A nanobody against an HTH LysR-type domain-containing protein

The target was an HTH LysR-type domain-containing protein from Alphaproteobacteria: MKRTHLPLNALRVYDAAARHLSFTRAADELAVTPAAVGQQIRALEDHLGVVLFRRTSKGLELTPEGCAGLDPLREGFLRFEESVAAMQAGQASDRYTIAAPREFYAEWLAPRLAQFQAGTPGVVYSIIADEDADFTEANLDLAIRLVDGPEDLEGVQLAEAMRVTVEAPQARDAWIDWPGASLPDGVLPCIKAGSAGQALSSALAGMGKTVLPLPLVETAIARGQLNALDEPQESRRAYWLVAPVPQWRSKKVKALVQFLTGG

The starting binder was a nanobody: QVQLQESGGGLVQAGGSLRLSCAASGFSEARLFLGWYRQAPGKEREFVAAIFIYGNADYADSVKGRFTISRDNAKNTVYLQMNSLKPEDTAVYYCAAMLFIGDRSGWYWGQGTQVTVSS

Here is the predicted structure of the unmutated complex.
Amino acid sequence: MKRTHLPLNALRVYDAAARHLSFTRAADELAVTPAAVGQQIRALEDHLGVVLFRRTSKGLELTPEGCAGLDPLREGFLRFEESVAAMQAGQASDRYTIAAPREFYAEWLAPRLAQFQAGTPGVVYSIIADEDADFTEANLDLAIRLVDGPEDLEGVQLAEAMRVTVEAPQARDAWIDWPGASLPDGVLPCIKAGSAGQALSSALAGMGKTVLPLPLVETAIARGQLNALDEPQESRRAYWLVAPVPQWRSKKVKALVQFLTGG
Amino acid sequence: QVQLQESGGGLVQAGGSLRLSCAASGFSEARLFLGWYRQAPGKEREFVAAIFIYGNADYADSVKGRFTISRDNAKNTVYLQMNSLKPEDTAVYYCAAMLFIGDRSGWYWGQGTQVTVSS
């Protein structure tokens, strides 16, 4: 039988009637009349071509067919309850699914999310290290991207659009390149990193100098792990917090955006 | 000219509290990185705490949970609230800023204030 033809209300009534062995008590539970219970049971029996209940001198009893259906039905209703609970979990607004670059999460976002969680009871996070993850496929609430602007999405810039040349104390006299670096003219790099995060790790290890977004290095500079070698320069790309309009307007996203932007 | 002036140091018993202040002058740009550093006798200067442009803070592991850095942008002042002080916290405490303002970008340091924690 196709799911579009399952008599779901009748099956719900059957379950109640089987637990009580009384149409009157099942009706009380379901907030309907005993006549309505009887009609639903008869319709179910007619639909299936079987008898599920019989009357005896001692009252209502299940037939063998009526007993056979109960365990599968109750497992099915448990799954329906789980489905409803899952749909409602997003409405609780305490779970944030966020896509962000791995290095930006580590250096900038994680400490701030920890503060937000401490001030907002019940918050939990799902962090996806792929900043280009699709909102629908990954069920995102928010994404952070290193881009020129939000394009077709709503967004706010999270940090200064600045970058700076850095190196560790006692670093080798060498240059580290990565796809977003703007190295000086005539520089031949000894290392080609695949990402800002790999470039940062290489610089911290003393492998050379590189140009990195300021938000990735400000803590390391403050701790003396990196030295700033020049004045920070403006960058076309910045870390943008983005989302489609539906997510952007939700109370939970607004709360996090306000916290992350200071106000 | 950029100036950083610390105050609030002194002698305190172990378990006590002090609040350090750093008054910053000679700049109005909100792109400040401000921090507290300390140097005990015979040791290198070490990071204690920093407060960044967006108001977040970072702390050395040795002081986390006991010290709190904060700022008052209206007074251009940064504070270090030091609670549950230990003799190991004895040092000269320096306020420092990393400023990104045109030709004046770089590190700026205060003169330091002595904190002494007796057992």

The site centered on a helical stretch of the target bearing E218, T219, I221, A222 and R223, flanked by R112 on another helix and by loops containing E160 and P232. In the starting design, binder residues F33, F47 and F52 gathered around target A222, whose backbone accepted a hydrogen bond from binder Y37. Target R223 formed a salt bridge with binder D58 and a hydrogen bond with the backbone of binder Y59. All the complexes described here were modeled, and every binding outcome was predicted from them rather than measured.

The first candidate carried W107A in CDR3 and scored far below its parent, the best design so far. The tryptophan had only grazed target I221 and A222, yet with alanine the binder could not be placed reliably. Such light contact hardly explained the loss, although the large ring may have supported the shape of CDR3.

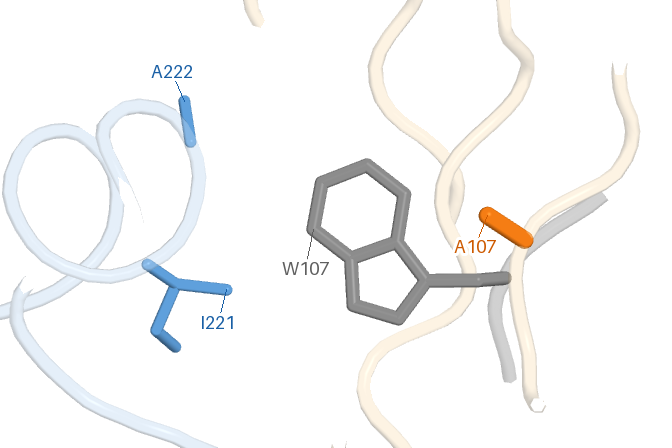
W107A is shown beside target I221 and A222, with the old side chain gray, the new one orange and target residues blue. Dashes in these pictures mark polar contacts in a single prediction; the discussion ignores those that don't recur across predictions.

With F33W in CDR1, predicted affinity decreased. Phenylalanine had rested on target A222, whereas tryptophan lay against L214, E218 and I221 and donated a hydrogen bond to E218. The wider reach apparently did not make up for the fit of the smaller ring over the alanine.

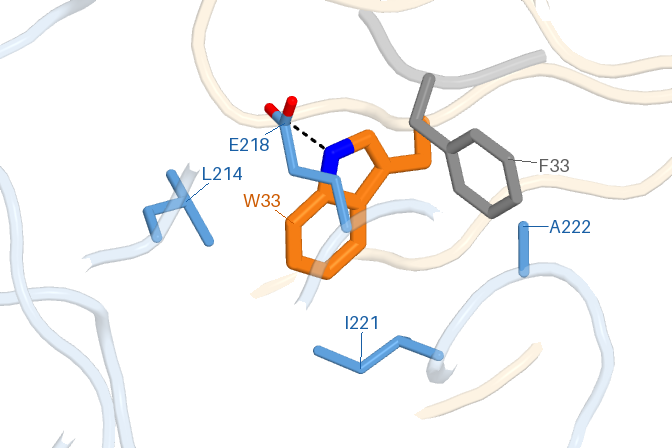
F33W is shown with target L214, E218, I221 and A222.

The CDR3 swap F100H also scored below the parent. Phenylalanine had packed against target P232, while histidine only brushed M162, E231 and P232. Proline offers a nonpolar face to aromatic rings, and the smaller, more polar imidazole probably covered it less well.

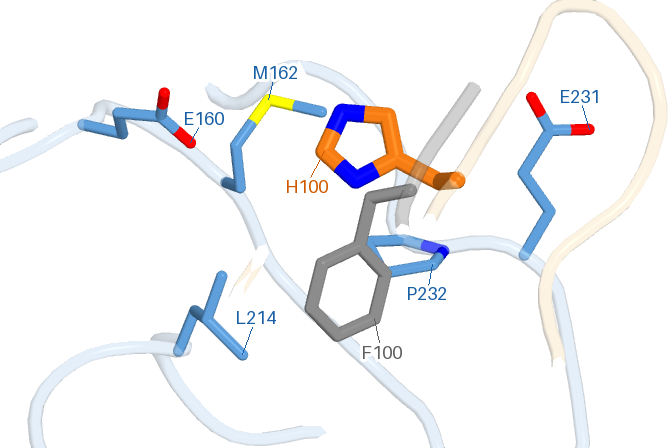
F100H is shown with target residues including M162, E231 and P232.

F52W, in CDR2, lowered predicted affinity. The original ring had lain across target E218, T219 and A222, and the candidate had no dependable binding pose. The indole may have been too bulky for that space against the helix.

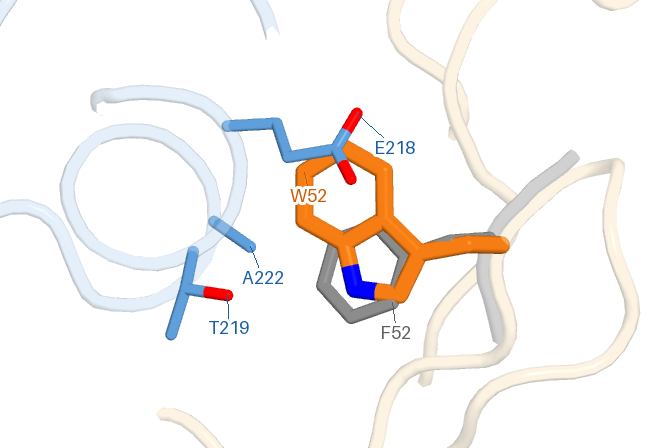
F52W is laid onto the parent's pose beside target E218, T219 and A222.

A candidate combining F52H and Y54M scored far below the parent. Binder F52 had covered the helix, while Y54 had touched target A159 and hydrogen-bonded to the backbone of E160. The position of the altered binder was uncertain, and the loss could not be assigned to either swap alone.

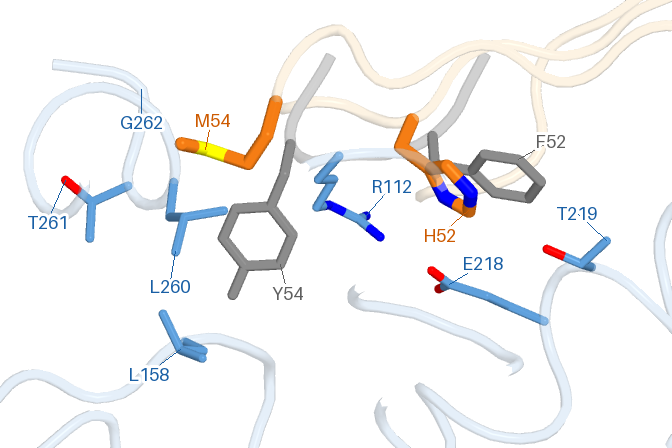
F52H and Y54M are laid onto the parent's pose near target residues including R112, E218 and T219.

Predicted affinity increased when L32R in CDR1 was paired with M98F in CDR3. Neither original residue had kept a consistent contact with the target. The arginine formed salt bridges with target E160 and E218 and lay along L214 and E218, while the phenylalanine settled on I221. Binder Y54 also gained contact with target R112. Both charge pairing and the covering of a nonpolar side chain plausibly helped, though this candidate did not separate them. It became the parent.

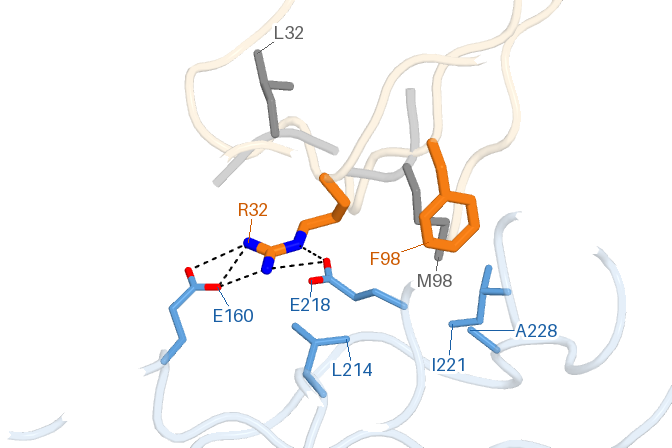
L32R and M98F are shown with target E160, L214, E218, I221 and A228.

F33Y together with D58L scored far below this new parent. Binder F33 had packed against target I221 and A222, and D58 had paired with R223, but no convincing pose emerged after the swaps. A hydroxyl at a nonpolar contact, the loss of the salt bridge, or both could have been responsible.

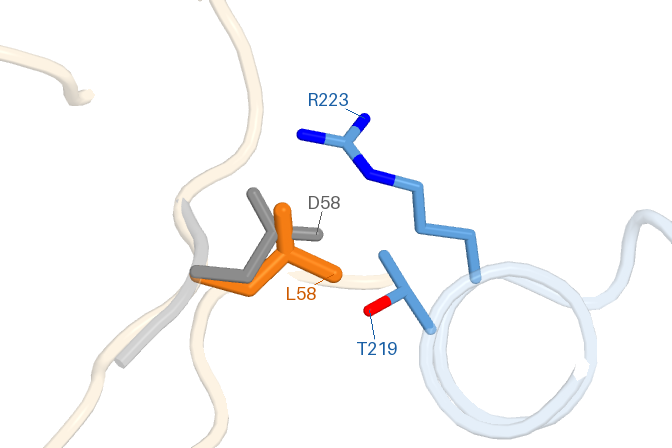
D58L is laid onto the parent's pose beside target T219 and R223.

F33V on its own brought a large decrease in predicted affinity. Without the ring over target I221 and A222, the binder had no well-defined placement. Since tryptophan had also scored lower, position 33 seemed to need a particular size and shape as well as hydrophobicity.

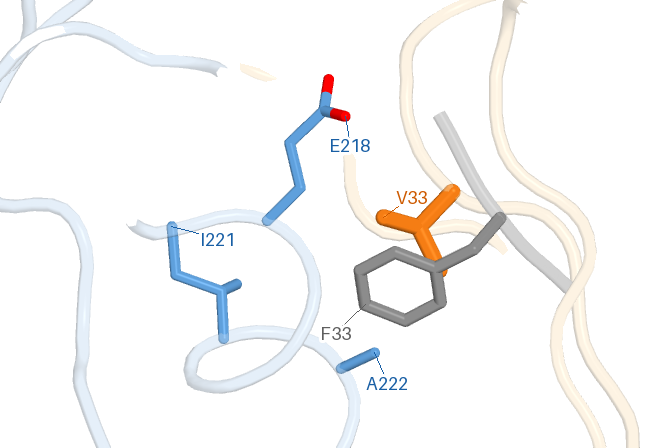
F33V is shown with target E218, I221 and A222.

The CDR3 swap D103G left predicted affinity essentially unchanged. Aspartate and glycine alike made only glancing contact with target E231, which suggested that this side chain contributed little. Elsewhere, binder N56 took over from Y54 against target R112 and formed a hydrogen bond to it. The swap was not kept.

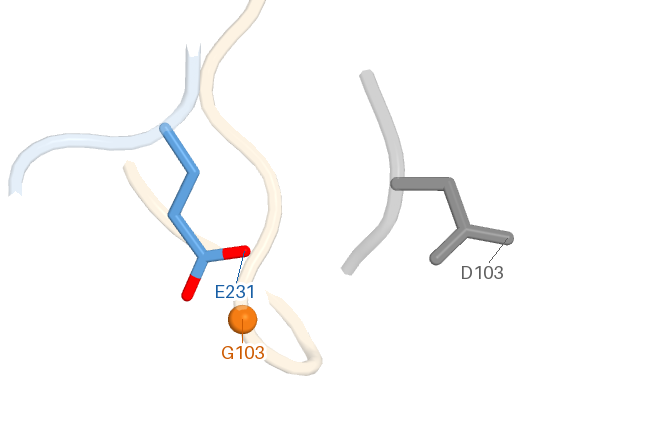
D103G is shown near target E231, with the parent laid onto the candidate's pose.

The candidate with F98N fell far below the parent. Asparagine scarcely reached target I221, which the ring had covered. Binder W107 also lost its packing on I221, and binder R32 its salt bridge to target E218, while binder N56 again replaced Y54 at target R112. This single swap showed that F98 mattered, perhaps partly by steadying its neighbors.

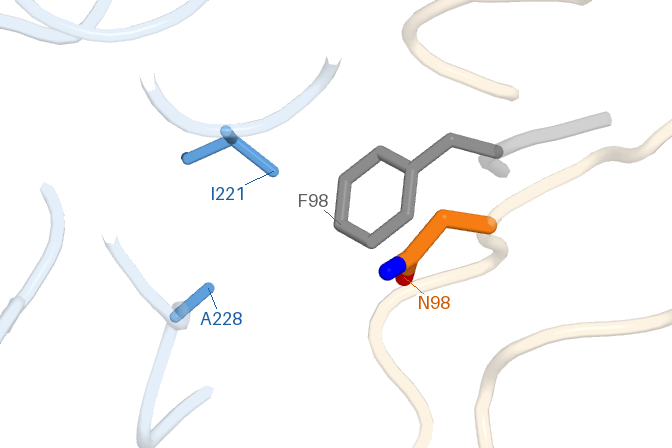
F98N is shown with target I221 and A228.

I101R, in CDR3, scored above the parent and was carried forward. Both side chains merely skimmed target E231, and binder Y54 lost its contact with target R112, so the contacts did not explain the gain. Longer-range attraction to the target's acidic D230 and E231 was one possibility.

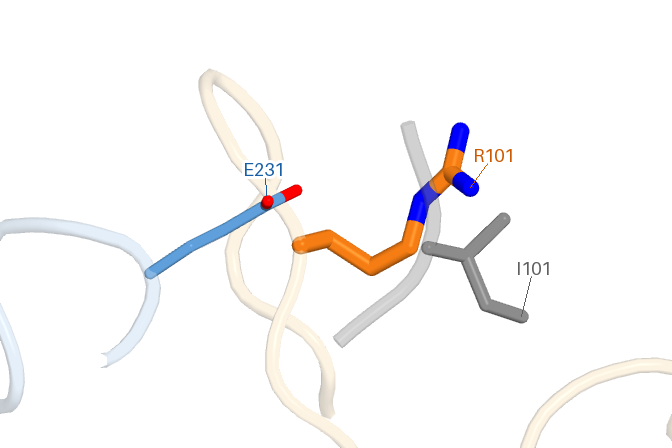
I101R is shown near target E231, with the parent laid onto the candidate's pose.

Making F98V and F100L together decreased predicted affinity. Valine kept only a faint contact with target I221. Binder F100 had by then spread across target V164, L214, I221, A228 and P232, of which leucine retained just A228 and P232. Both replacements were nonpolar, so the likely problem was reduced coverage at one position or both.

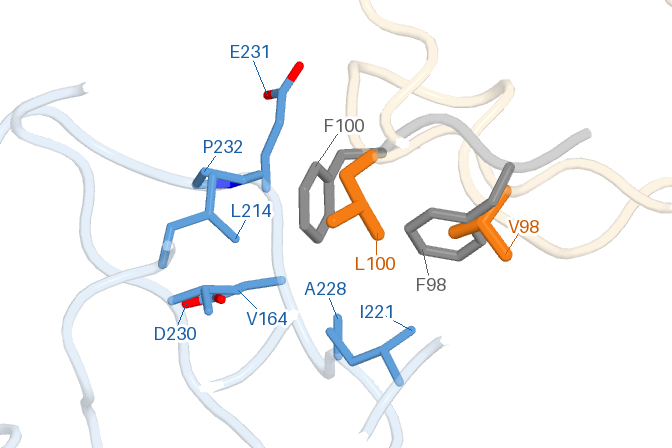
F98V and F100L are shown with target residues including V164, L214, I221, A228 and P232.

The pair F100E and G102R scored far below the parent. Binder F100 had occupied the nonpolar patch, and the backbone of G102 had hydrogen-bonded to target E231; the candidate could not be positioned with confidence. Burying a carboxylate is costly, and replacing glycine restricts a loop, so either swap might have done the damage.

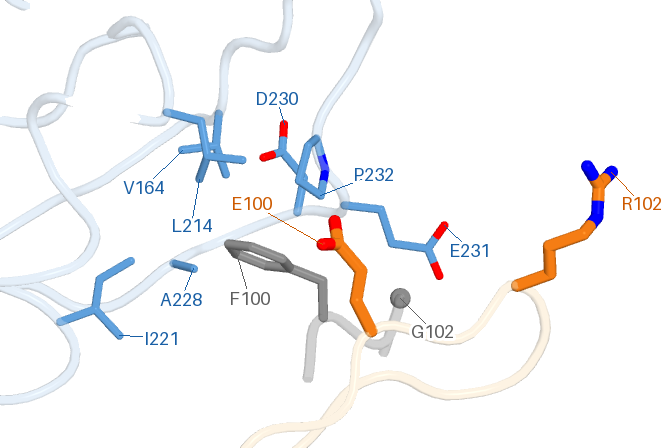
F100E and G102R are laid onto the parent's pose near target residues including L214, I221, E231 and P232.

With Y54D in CDR2, predicted affinity increased. Tyrosine had leaned on target E160 and hydrogen-bonded to it, whereas aspartate formed a salt bridge with target R112. Binder R32 already supplied a partner for E160, so position 54 was perhaps better used in matching the nearby positive charge. This candidate became the parent.

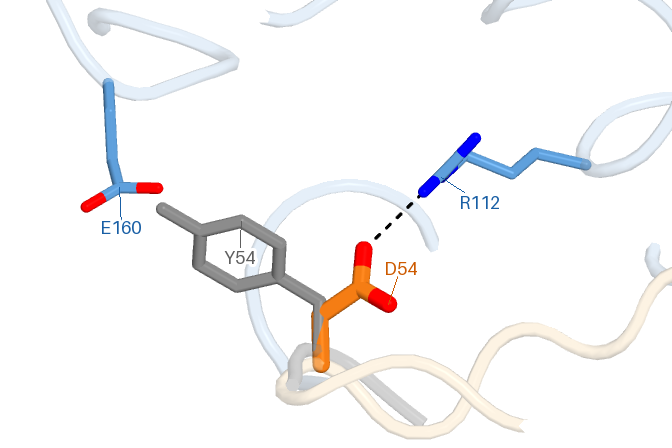
Y54D is shown with target R112 and E160.

D58Y combined with G102Y sharply decreased predicted affinity. Tyrosine at 58 gave up the salt bridge to target R223 for packing against P111 and T219. Glycine at 102 had lightly touched target L229, D230 and E231, and its replacement grazed only E231. Binder F98 gained contact with target A228, while F100 lost contact with V164. The broken salt bridge was a plausible cause, but neither swap was tested alone.

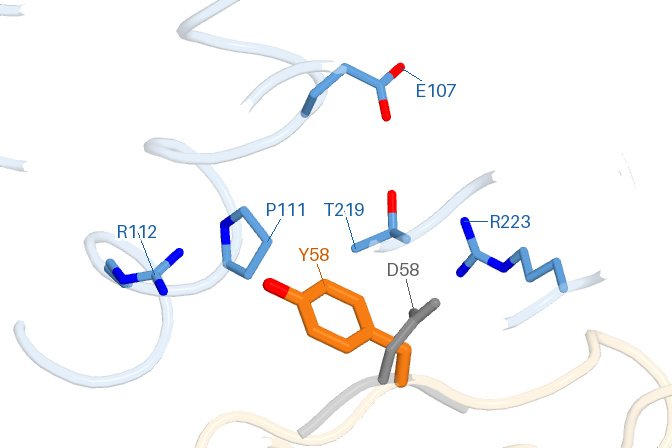
D58Y is shown with target residues including P111, T219 and R223.

The best design overall carried L32R, Y54D, M98F and I101R. It scored far above the starting nanobody, and its interface was modeled with confidence.

Its sequence was: QVQLQESGGGLVQAGGSLRLSCAASGFSEARRFLGWYRQAPGKEREFVAAIFIDGNADYADSVKGRFTISRDNAKNTVYLQMNSLKPEDTAVYYCAAFLFRGDRSGWYWGQGTQVTVSS

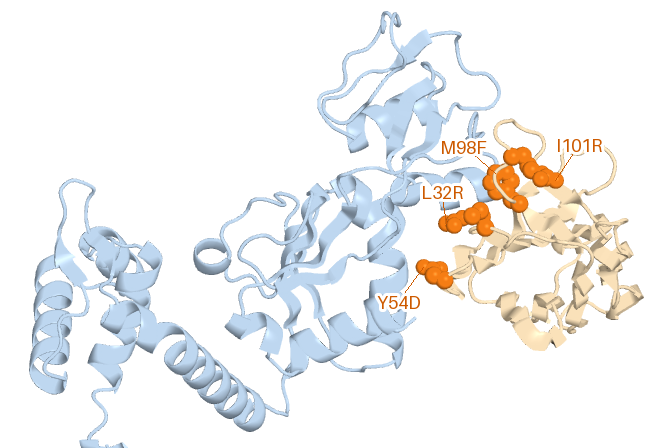
The final complex is shown with the target pale blue, the binder pale orange and the side chains that differ from the start as orange spheres.

The predictions favored an aromatic center over the target's nonpolar surface. Binder F33 and F52 covered the helix around target A222, supported by framework Y37 and F47. Binder F98 and W107 met target I221, and binder F100 extended across the patch that included V164, L214 and P232. Phenylalanine was the preferred side chain among those tried at 33, 52, 98 and 100, and tryptophan was strongly preferred to alanine at 107.

Around that center, the predictions favored complementary charges: binder R32 against target E160 and E218, binder D54 against target R112, and binder D58 against target R223, although positions 32 and 58 were only changed alongside others. Binder R104, never varied, paired with target E167, and arginine was favored at 101 without a clear contact to account for it. The changes to avoid were smaller or more polar side chains in the aromatic center, tryptophan at 33 or 52 and, on the weaker evidence of paired swaps, removal of the acid at 58 or added bulk at 102.